# Designing a minibinder against a TonB-dependent receptor plug domain-containing protein

Our target was a TonB-dependent receptor plug domain-containing protein from Hymenobacter crusticola.

Target sequence: MAAAETEGSASLLRVTTVRGRILDEEGKPLIGATVLQKGSFYGVSTDAKGEYSLRVPANQPVTLQYGYGGYTDEEVHVKGGTTANMTLVPRQKEAKVKKHRWFIF

Starting binder: SEEEEEFLPPGSPEELMFVMAEQMREFQRFHNEFQDYLREDAPESSPEERERYIRGYRNYADFFRRFMEEMMRQMQQ

A model of the two together, with the target as the first chain:
């Protein structure tokens, strides 16, 4: 009986916003850094202050992927409606640089 | 405030086209802001500040190019 009830009531999606700022190690904004919701094609970039705003499904955990060319990729797990600030560090020159892209595609 | 969103089948051509349109609007917005920066703020900016903005635009443009290539590939598959 619960399965039929679940099917009938799951049609509405509430969204909320995750906001944050992306900085380098010196505390300077990373402009044009990308923030992607893992498992989707939705993403945004940071503005001149290093700030971003991304809509995500409410009340469920999401994984955000942060990227900037020449910098190490990062992931965070956030709960809906939180602030997620990030500091990215430059990628080391070492031979391990043959990484996949930090985007899902 | 709450928003209700129209549901599209995951992976459908309709979802892919909607996502592409959203990303095109986001890139156009960033591009317009970059053009405003070049006209209004860049002449008074330090060389280091200008380089950060130029690098940022380049980074996002590269991301957008790869995003569009992948979307086109998915629509062919």

All the structures and binding effects that follow were computed, and none was measured.

## 1. Tyr53Trp

We begin in the binder's second helix, where Tyr53 rested against target Ile31 and Ala48. Tyr53Trp was predicted to bind better and became the baseline.

Tryptophan kept both partners, and its broader ring probably covered this nonpolar patch more fully. Farther away, the binder's N-terminal segment gained backbone hydrogen bonds to target Ser11, Leu13 and Val15.

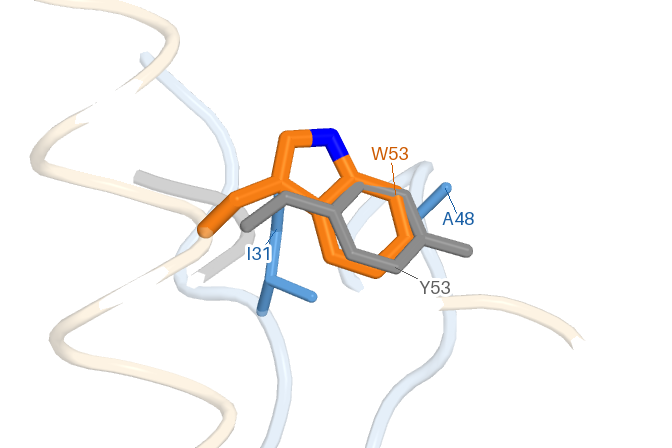
Tyr53Trp beside target Ile31 and Ala48, with the old side chain in gray, the new one in orange and target residues in blue. Each close-up shows one of several predicted models, with close polar atoms joined by dashes; a bond that most other predictions lack is treated as absent in the text.

## 2. Glu5Leu, Glu22Val, Phe30Leu and Glu33Asn

Glu5, in the binder's strand, paired with target Leu13, touched Val15 and formed a salt bridge with target Arg55. In the first helix, Phe30 lay on target Ile31 and Gly32, while Glu22 and Glu33 only grazed the target. Mutating all four was predicted to be harmful, so the baseline stayed.

Leu5 could not keep the salt bridge, and Leu30 hardly reached the patch that phenylalanine had covered. Either loss could have mattered.

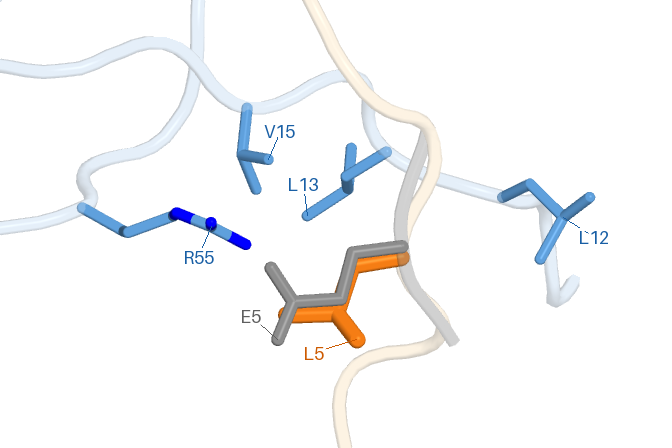
Glu5Leu near target Leu12, Leu13, Val15 and Arg55.

## 3. Leu8Ile, Pro9Glu and Gln74Arg

Binder loop residues Leu8 and Pro9 brushed target Ala10 and Ser9, and Gln74, in the second helix, leaned on target Phe41. The variant scored above the baseline in the predictions, and all three mutations were carried forward.

Arg74 stayed on Phe41, a reasonable partner since arginine can stack against aromatic rings. Neither new loop residue held a contact, though binder Glu15 gained a hydrogen bond to target Tyr42. We cannot assign the gain to any one mutation.

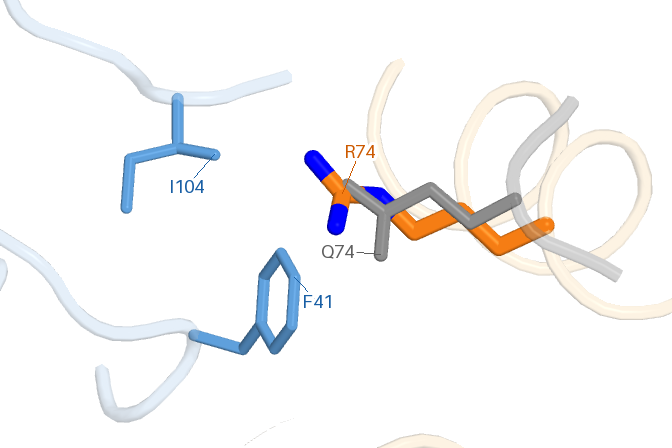
Gln74Arg with target Phe41 and Ile104.

## 4. Glu26His

Glu26, in the binder's first helix, had no lasting contact with the target. Histidine here was expected to reduce affinity and was not kept.

His26 found no partner either, and binder Glu33 came off target Ala48. The contacts offer little explanation.

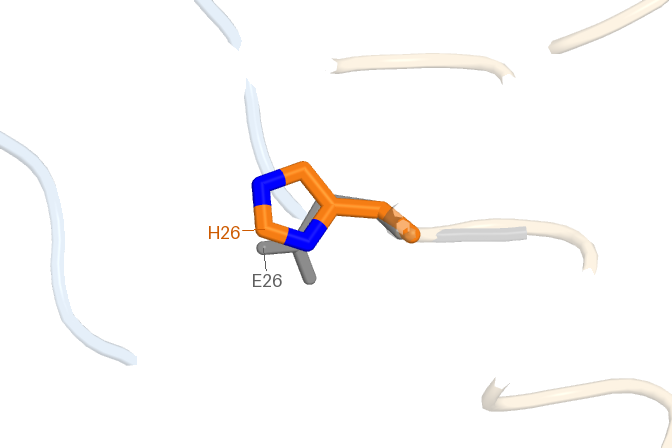
Glu26His, with no target residue close enough to draw.

## 5. Glu6Leu, Phe18Trp, Val19Ile and Glu70Met

Glu6, in the binder's strand, skimmed target Ser11 and Leu12. In the helices, Phe18 touched target Tyr42, Val19 touched Phe41 and Tyr42, and Glu70 lay against Phe105. Together the mutations were predicted to be beneficial, giving a new baseline.

The binder settled into a shifted pose. Leu6 hydrogen-bonded to the backbone of target Leu13 and nestled against Leu13 and Val15, while binder Glu3 gained a salt bridge to target Arg14. Trp18 now lay on target Arg55, Ile19 kept both aromatic partners, and Met70 joined the cluster around Phe41. Better strand pairing and more nonpolar burial plausibly both contributed, but no mutation was tested alone.

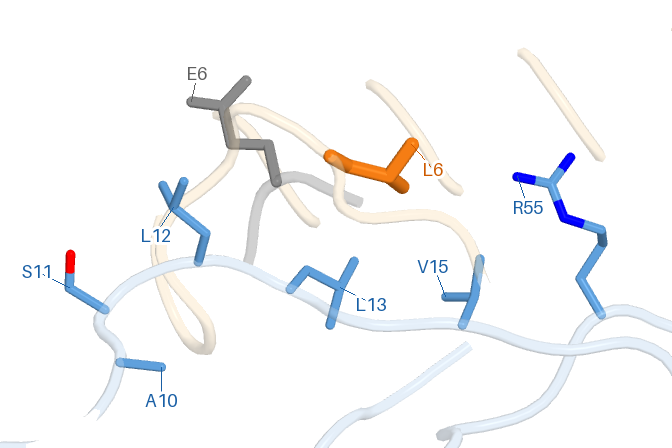
Glu6Leu beside target Leu12, Leu13, Val15 and Arg55.

## 6. Glu5Ser, Glu33Gln, Gly56Thr and Phe63Trp

Binder Glu5 now formed a salt bridge with target Arg14, and Glu33 sat against the like-charged target Asp47. In the second helix, Gly56 made a backbone hydrogen bond to target Tyr68, and Phe63 covered Thr34, Leu36 and Gly43. This variant was predicted to bind far worse and was dropped.

No reliable pose emerged, so we have no new contacts to read. Crowding is one guess, since both Thr56 and Trp63 added bulk where the helix approached the target closely.

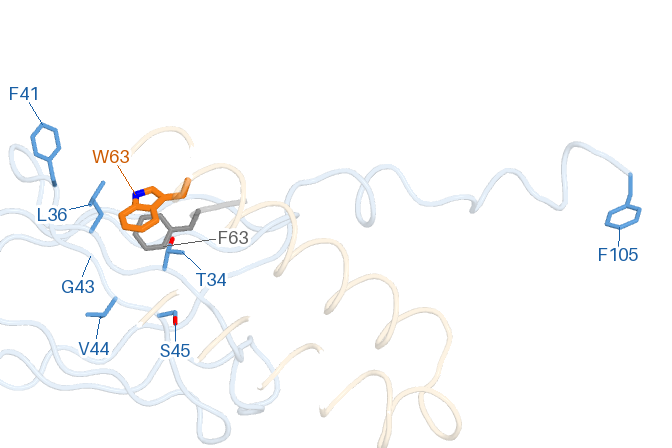
Phe63Trp among target residues including Thr34, Leu36, Phe41 and Gly43.

## 7. Leu6Glu, Glu9Pro, Ile19Ala and Trp53Tyr

Here three binder positions returned to their starting residues, and Ile19 was shortened. Leu6 had gripped target Leu13 and Val15, Glu9 had grazed Ser11, Ile19 had spanned Phe41 and Tyr42, and Trp53 had covered Ile31 and Ala48. The combination was predicted to be strongly deleterious and was set aside.

The pose moved, Glu6 lost the strand pairing, and Ala19 reached only Phe41. Tyr53 retained its partners. Shedding nonpolar surface at several sites probably added up.

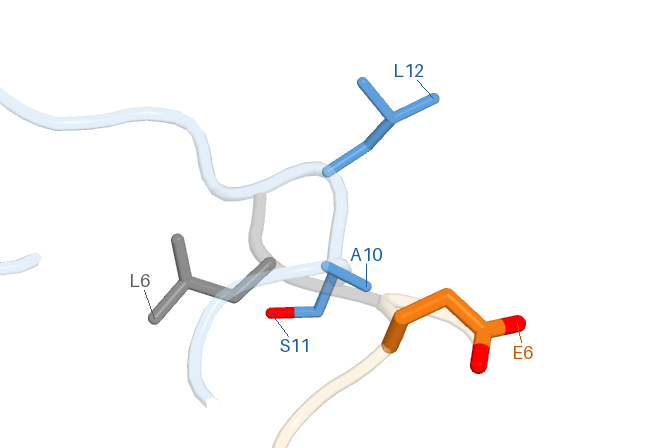
Leu6Glu near target Ala10, Ser11 and Leu12, with the old binder laid onto the new pose.

## 8. Phe67Arg

Phe67, in the binder's second helix, sat against target Phe41. With arginine there, the design scored below the baseline in the predictions, and phenylalanine stayed.

Arg67 still touched Phe41, so why the difference? A charged group was probably a poorer fit within this largely nonpolar cluster than at its edge, where binder Arg74 sat.

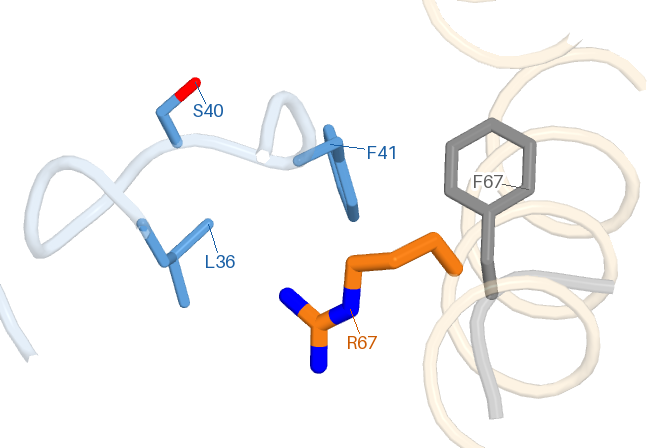
Phe67Arg with target Leu36, Ser40 and Phe41.

## 9. Gln23Leu, Glu26Ala and Glu40Asn

Along the binder's first helix, Gln23 touched target Tyr42 and hydrogen-bonded to the backbone of Gly43. Glu26 by now rested on target Val44, and Glu40 had no regular partner. The mutations were expected to reduce affinity sharply and were discarded.

Leu23 touched Gly43 but could not hydrogen-bond to it, and Ala26 fell short of Val44. Binder Arg29 also lost its hydrogen bond to target Ser45. This stretch of target backbone seemed to need polar partners.

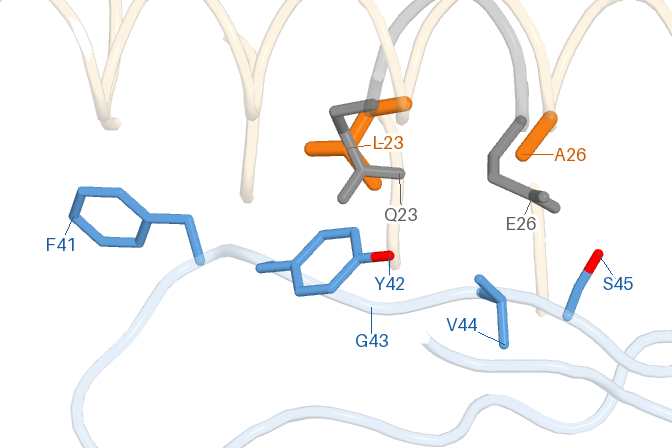
Gln23Leu and Glu26Ala along target Phe41, Tyr42, Gly43, Val44 and Ser45.

## 10. Glu26His, Arg29Lys and Met72Gln

Binder Glu26 lay on target Val44, Arg29 hydrogen-bonded to the backbone of target Ser45, and Met72 made no consistent contact. This variant was predicted to bind much worse, leaving the baseline unchanged.

His26 still touched Val44, but Lys29 lost the hydrogen bond. Lysine preserves the charge but lacks arginine's reach and its broad hydrogen-bonding head, which may account for part of the drop.

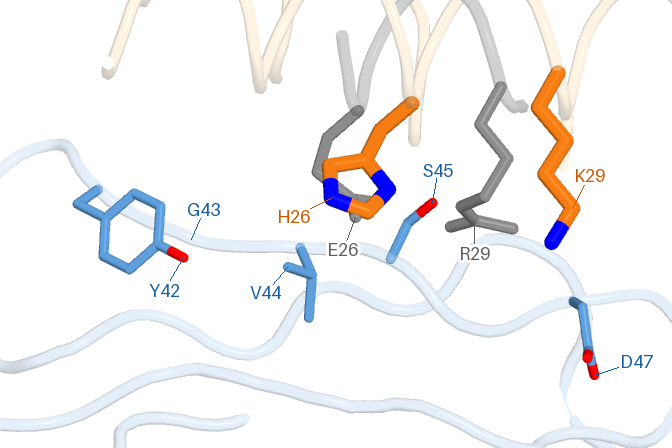
Glu26His and Arg29Lys near target Val44, Ser45 and Asp47.

## 11. Glu26Gln

Now consider binder Glu26 alone, again starting from its contact with target Val44. Replacing the acid with an amide was predicted to be very harmful, and glutamate was retained.

Gln26 kept the Val44 contact, while the binder's N-terminal segment lost contacts with target Leu12 and Leu13. Every replacement at position 26 had removed a negative charge, so charge may have mattered, although the local contacts do not show how.

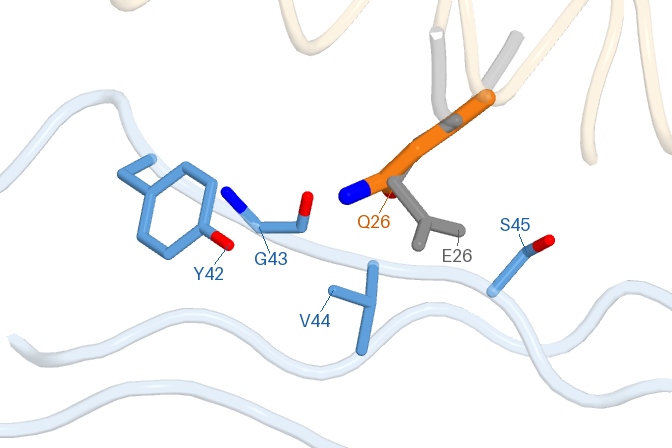
Glu26Gln beside target Tyr42, Gly43, Val44 and Ser45.

## 12. Phe7Tyr

Phe7, just past the binder's strand, leaned on target Leu12. Adding a hydroxyl was predicted to be roughly neutral, and the baseline stood.

Tyr7 touched target Ala10 instead, and binder Ile8 lost its backbone hydrogen bond to target Leu13. This loop apparently tolerated some rearrangement.

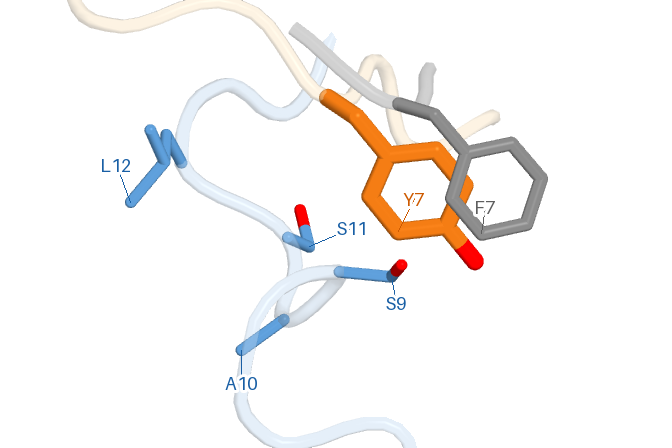
Phe7Tyr near target Ser9, Ala10, Ser11 and Leu12.

## 13. Glu3Tyr, Glu4Ile and Arg55Glu

Binder Glu3 and Glu4 formed salt bridges with target Arg14 and Arg55, respectively, and Glu4 also paired with the backbone of Val15. The binder's own Arg55, in its second helix, lay on target Tyr68. The variant scored far below the baseline in the predictions and went no further.

In a shifted pose, both salt bridges were gone, the strand pairing was disrupted, and Glu55 scarcely reached Tyr68. The acidic residues may have helped hold the strand in register.

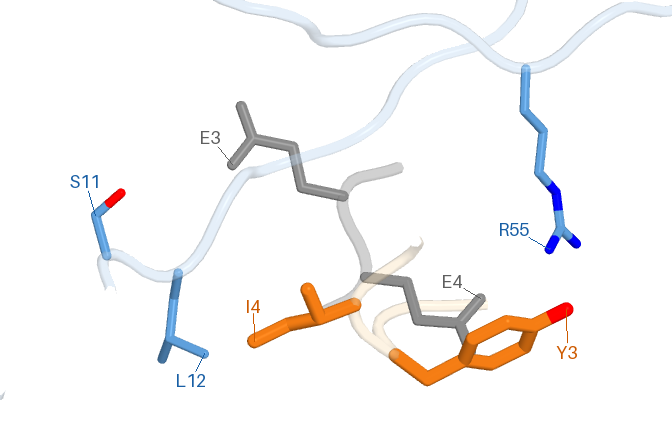
Glu4Ile and Glu3Tyr near target Ser11, Leu12 and Arg55, with the old binder laid onto the new pose.

## 14. Arg29His

We return to binder Arg29 and its hydrogen bond to the backbone of target Ser45. Histidine was expected to reduce affinity greatly, so arginine stayed.

His29, presumably too short, made no stable contact. This mutation came alone, which strengthens the inference that the hydrogen bond, also lost with lysine, mattered.

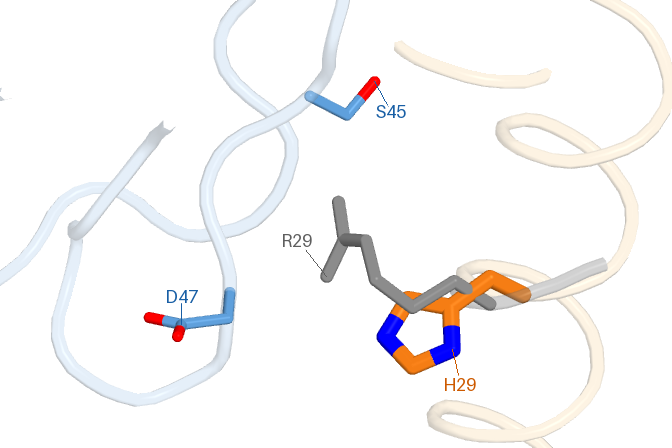
Arg29His with target Ser45 and Asp47.

## 15. Glu3Gln, Pro10Tyr and Glu33Arg

Binder Glu3 bridged to target Arg14, Pro10 tucked against Leu12 and Leu13, and Glu33 sat beside Asp47. These mutations were predicted to be highly deleterious and were not adopted.

Gln3 lost its contacts, Tyr10 only brushed target Gly39, and binder Glu4 lost its strand pairing and salt bridge. Arg33 did not engage Asp47 despite its opposite charge. Dislodging the N-terminal segment was the likely cost.

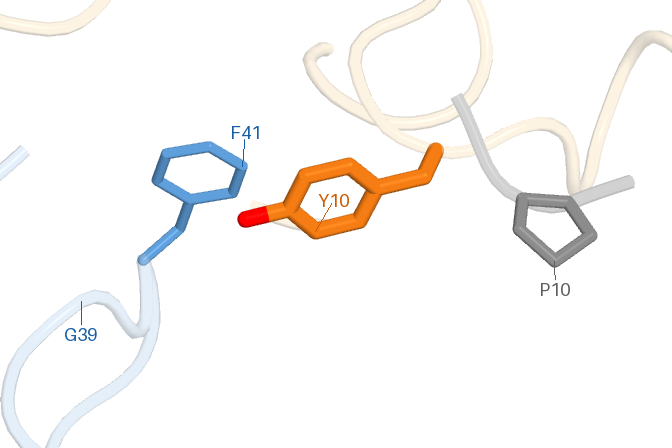
Pro10Tyr near target Gly39 and Phe41, with the old binder laid onto the new pose.

## 16. Glu5Lys, Ile8Ala, Glu15Ile and Phe30Thr

Binder Glu5 bridged to target Arg14, Ile8 and Glu15 contacted Leu13, and Phe30 covered Ile31, Gly32 and Ser45. Predicted binding was far worse with these four mutations, and the baseline remained.

The pose shifted, and each new residue made glancing contact at most. Lysine may have been repelled by Arg14, and threonine was probably too small to replace the ring.

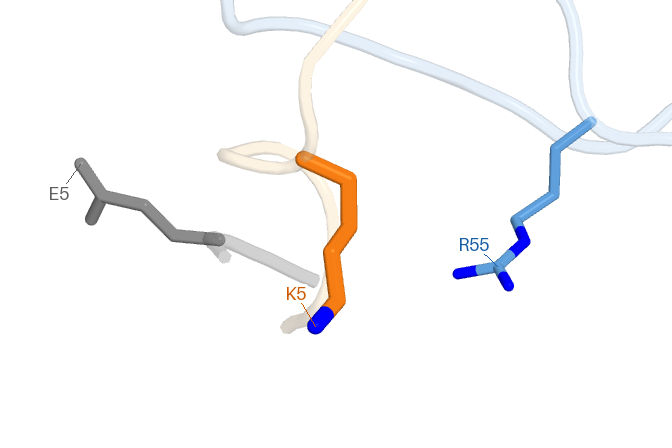
Glu5Lys with target Arg55, with the old binder laid onto the new pose.

## What the predictions favored

The best design was variant 5, carrying Glu6Leu, Leu8Ile, Pro9Glu, Phe18Trp, Val19Ile, Tyr53Trp, Glu70Met and Gln74Arg. It was predicted to bind far better than the start, with a confidently modelled interface.

Final binder: SEEEELFIEPGSPEELMWIMAEQMREFQRFHNEFQDYLREDAPESSPEERERWIRGYRNYADFFRRFMEMMMRRMQQ

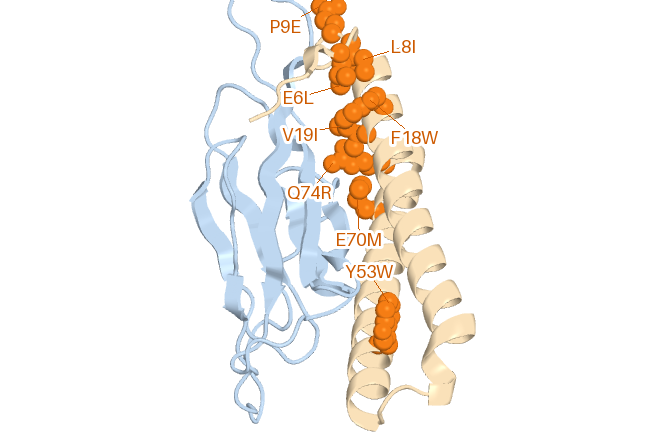
The final complex, with the target in pale blue, the binder in pale orange and the side chains that differ from the start as orange spheres.

So what did this target want? The predictions favored a short binder strand paired with target Leu13 and Val15, with leucine at position 6 and glutamates at 3, 4 and 5 facing the target's arginines. That evidence came from grouped mutations.

On the helices, they favored large nonpolar side chains: Trp53 and Phe30 over target Ile31, Phe63 over Thr34 and Leu36, and Ile19, Phe67 and Met70 around Phe41. Along target Gly43 to Ser45, they preferred the binder's long polar Gln23, Glu26 and Arg29. Single mutations supported the choices at 26, 29, 53 and 67, while position 7 accepted either phenylalanine or tyrosine.

The changes to avoid, by these predictions, were putting arginine at 67, replacing Glu26 or Arg29 even with similar residues and, less certainly, stripping the N-terminal acids or adding bulk at 56 and 63.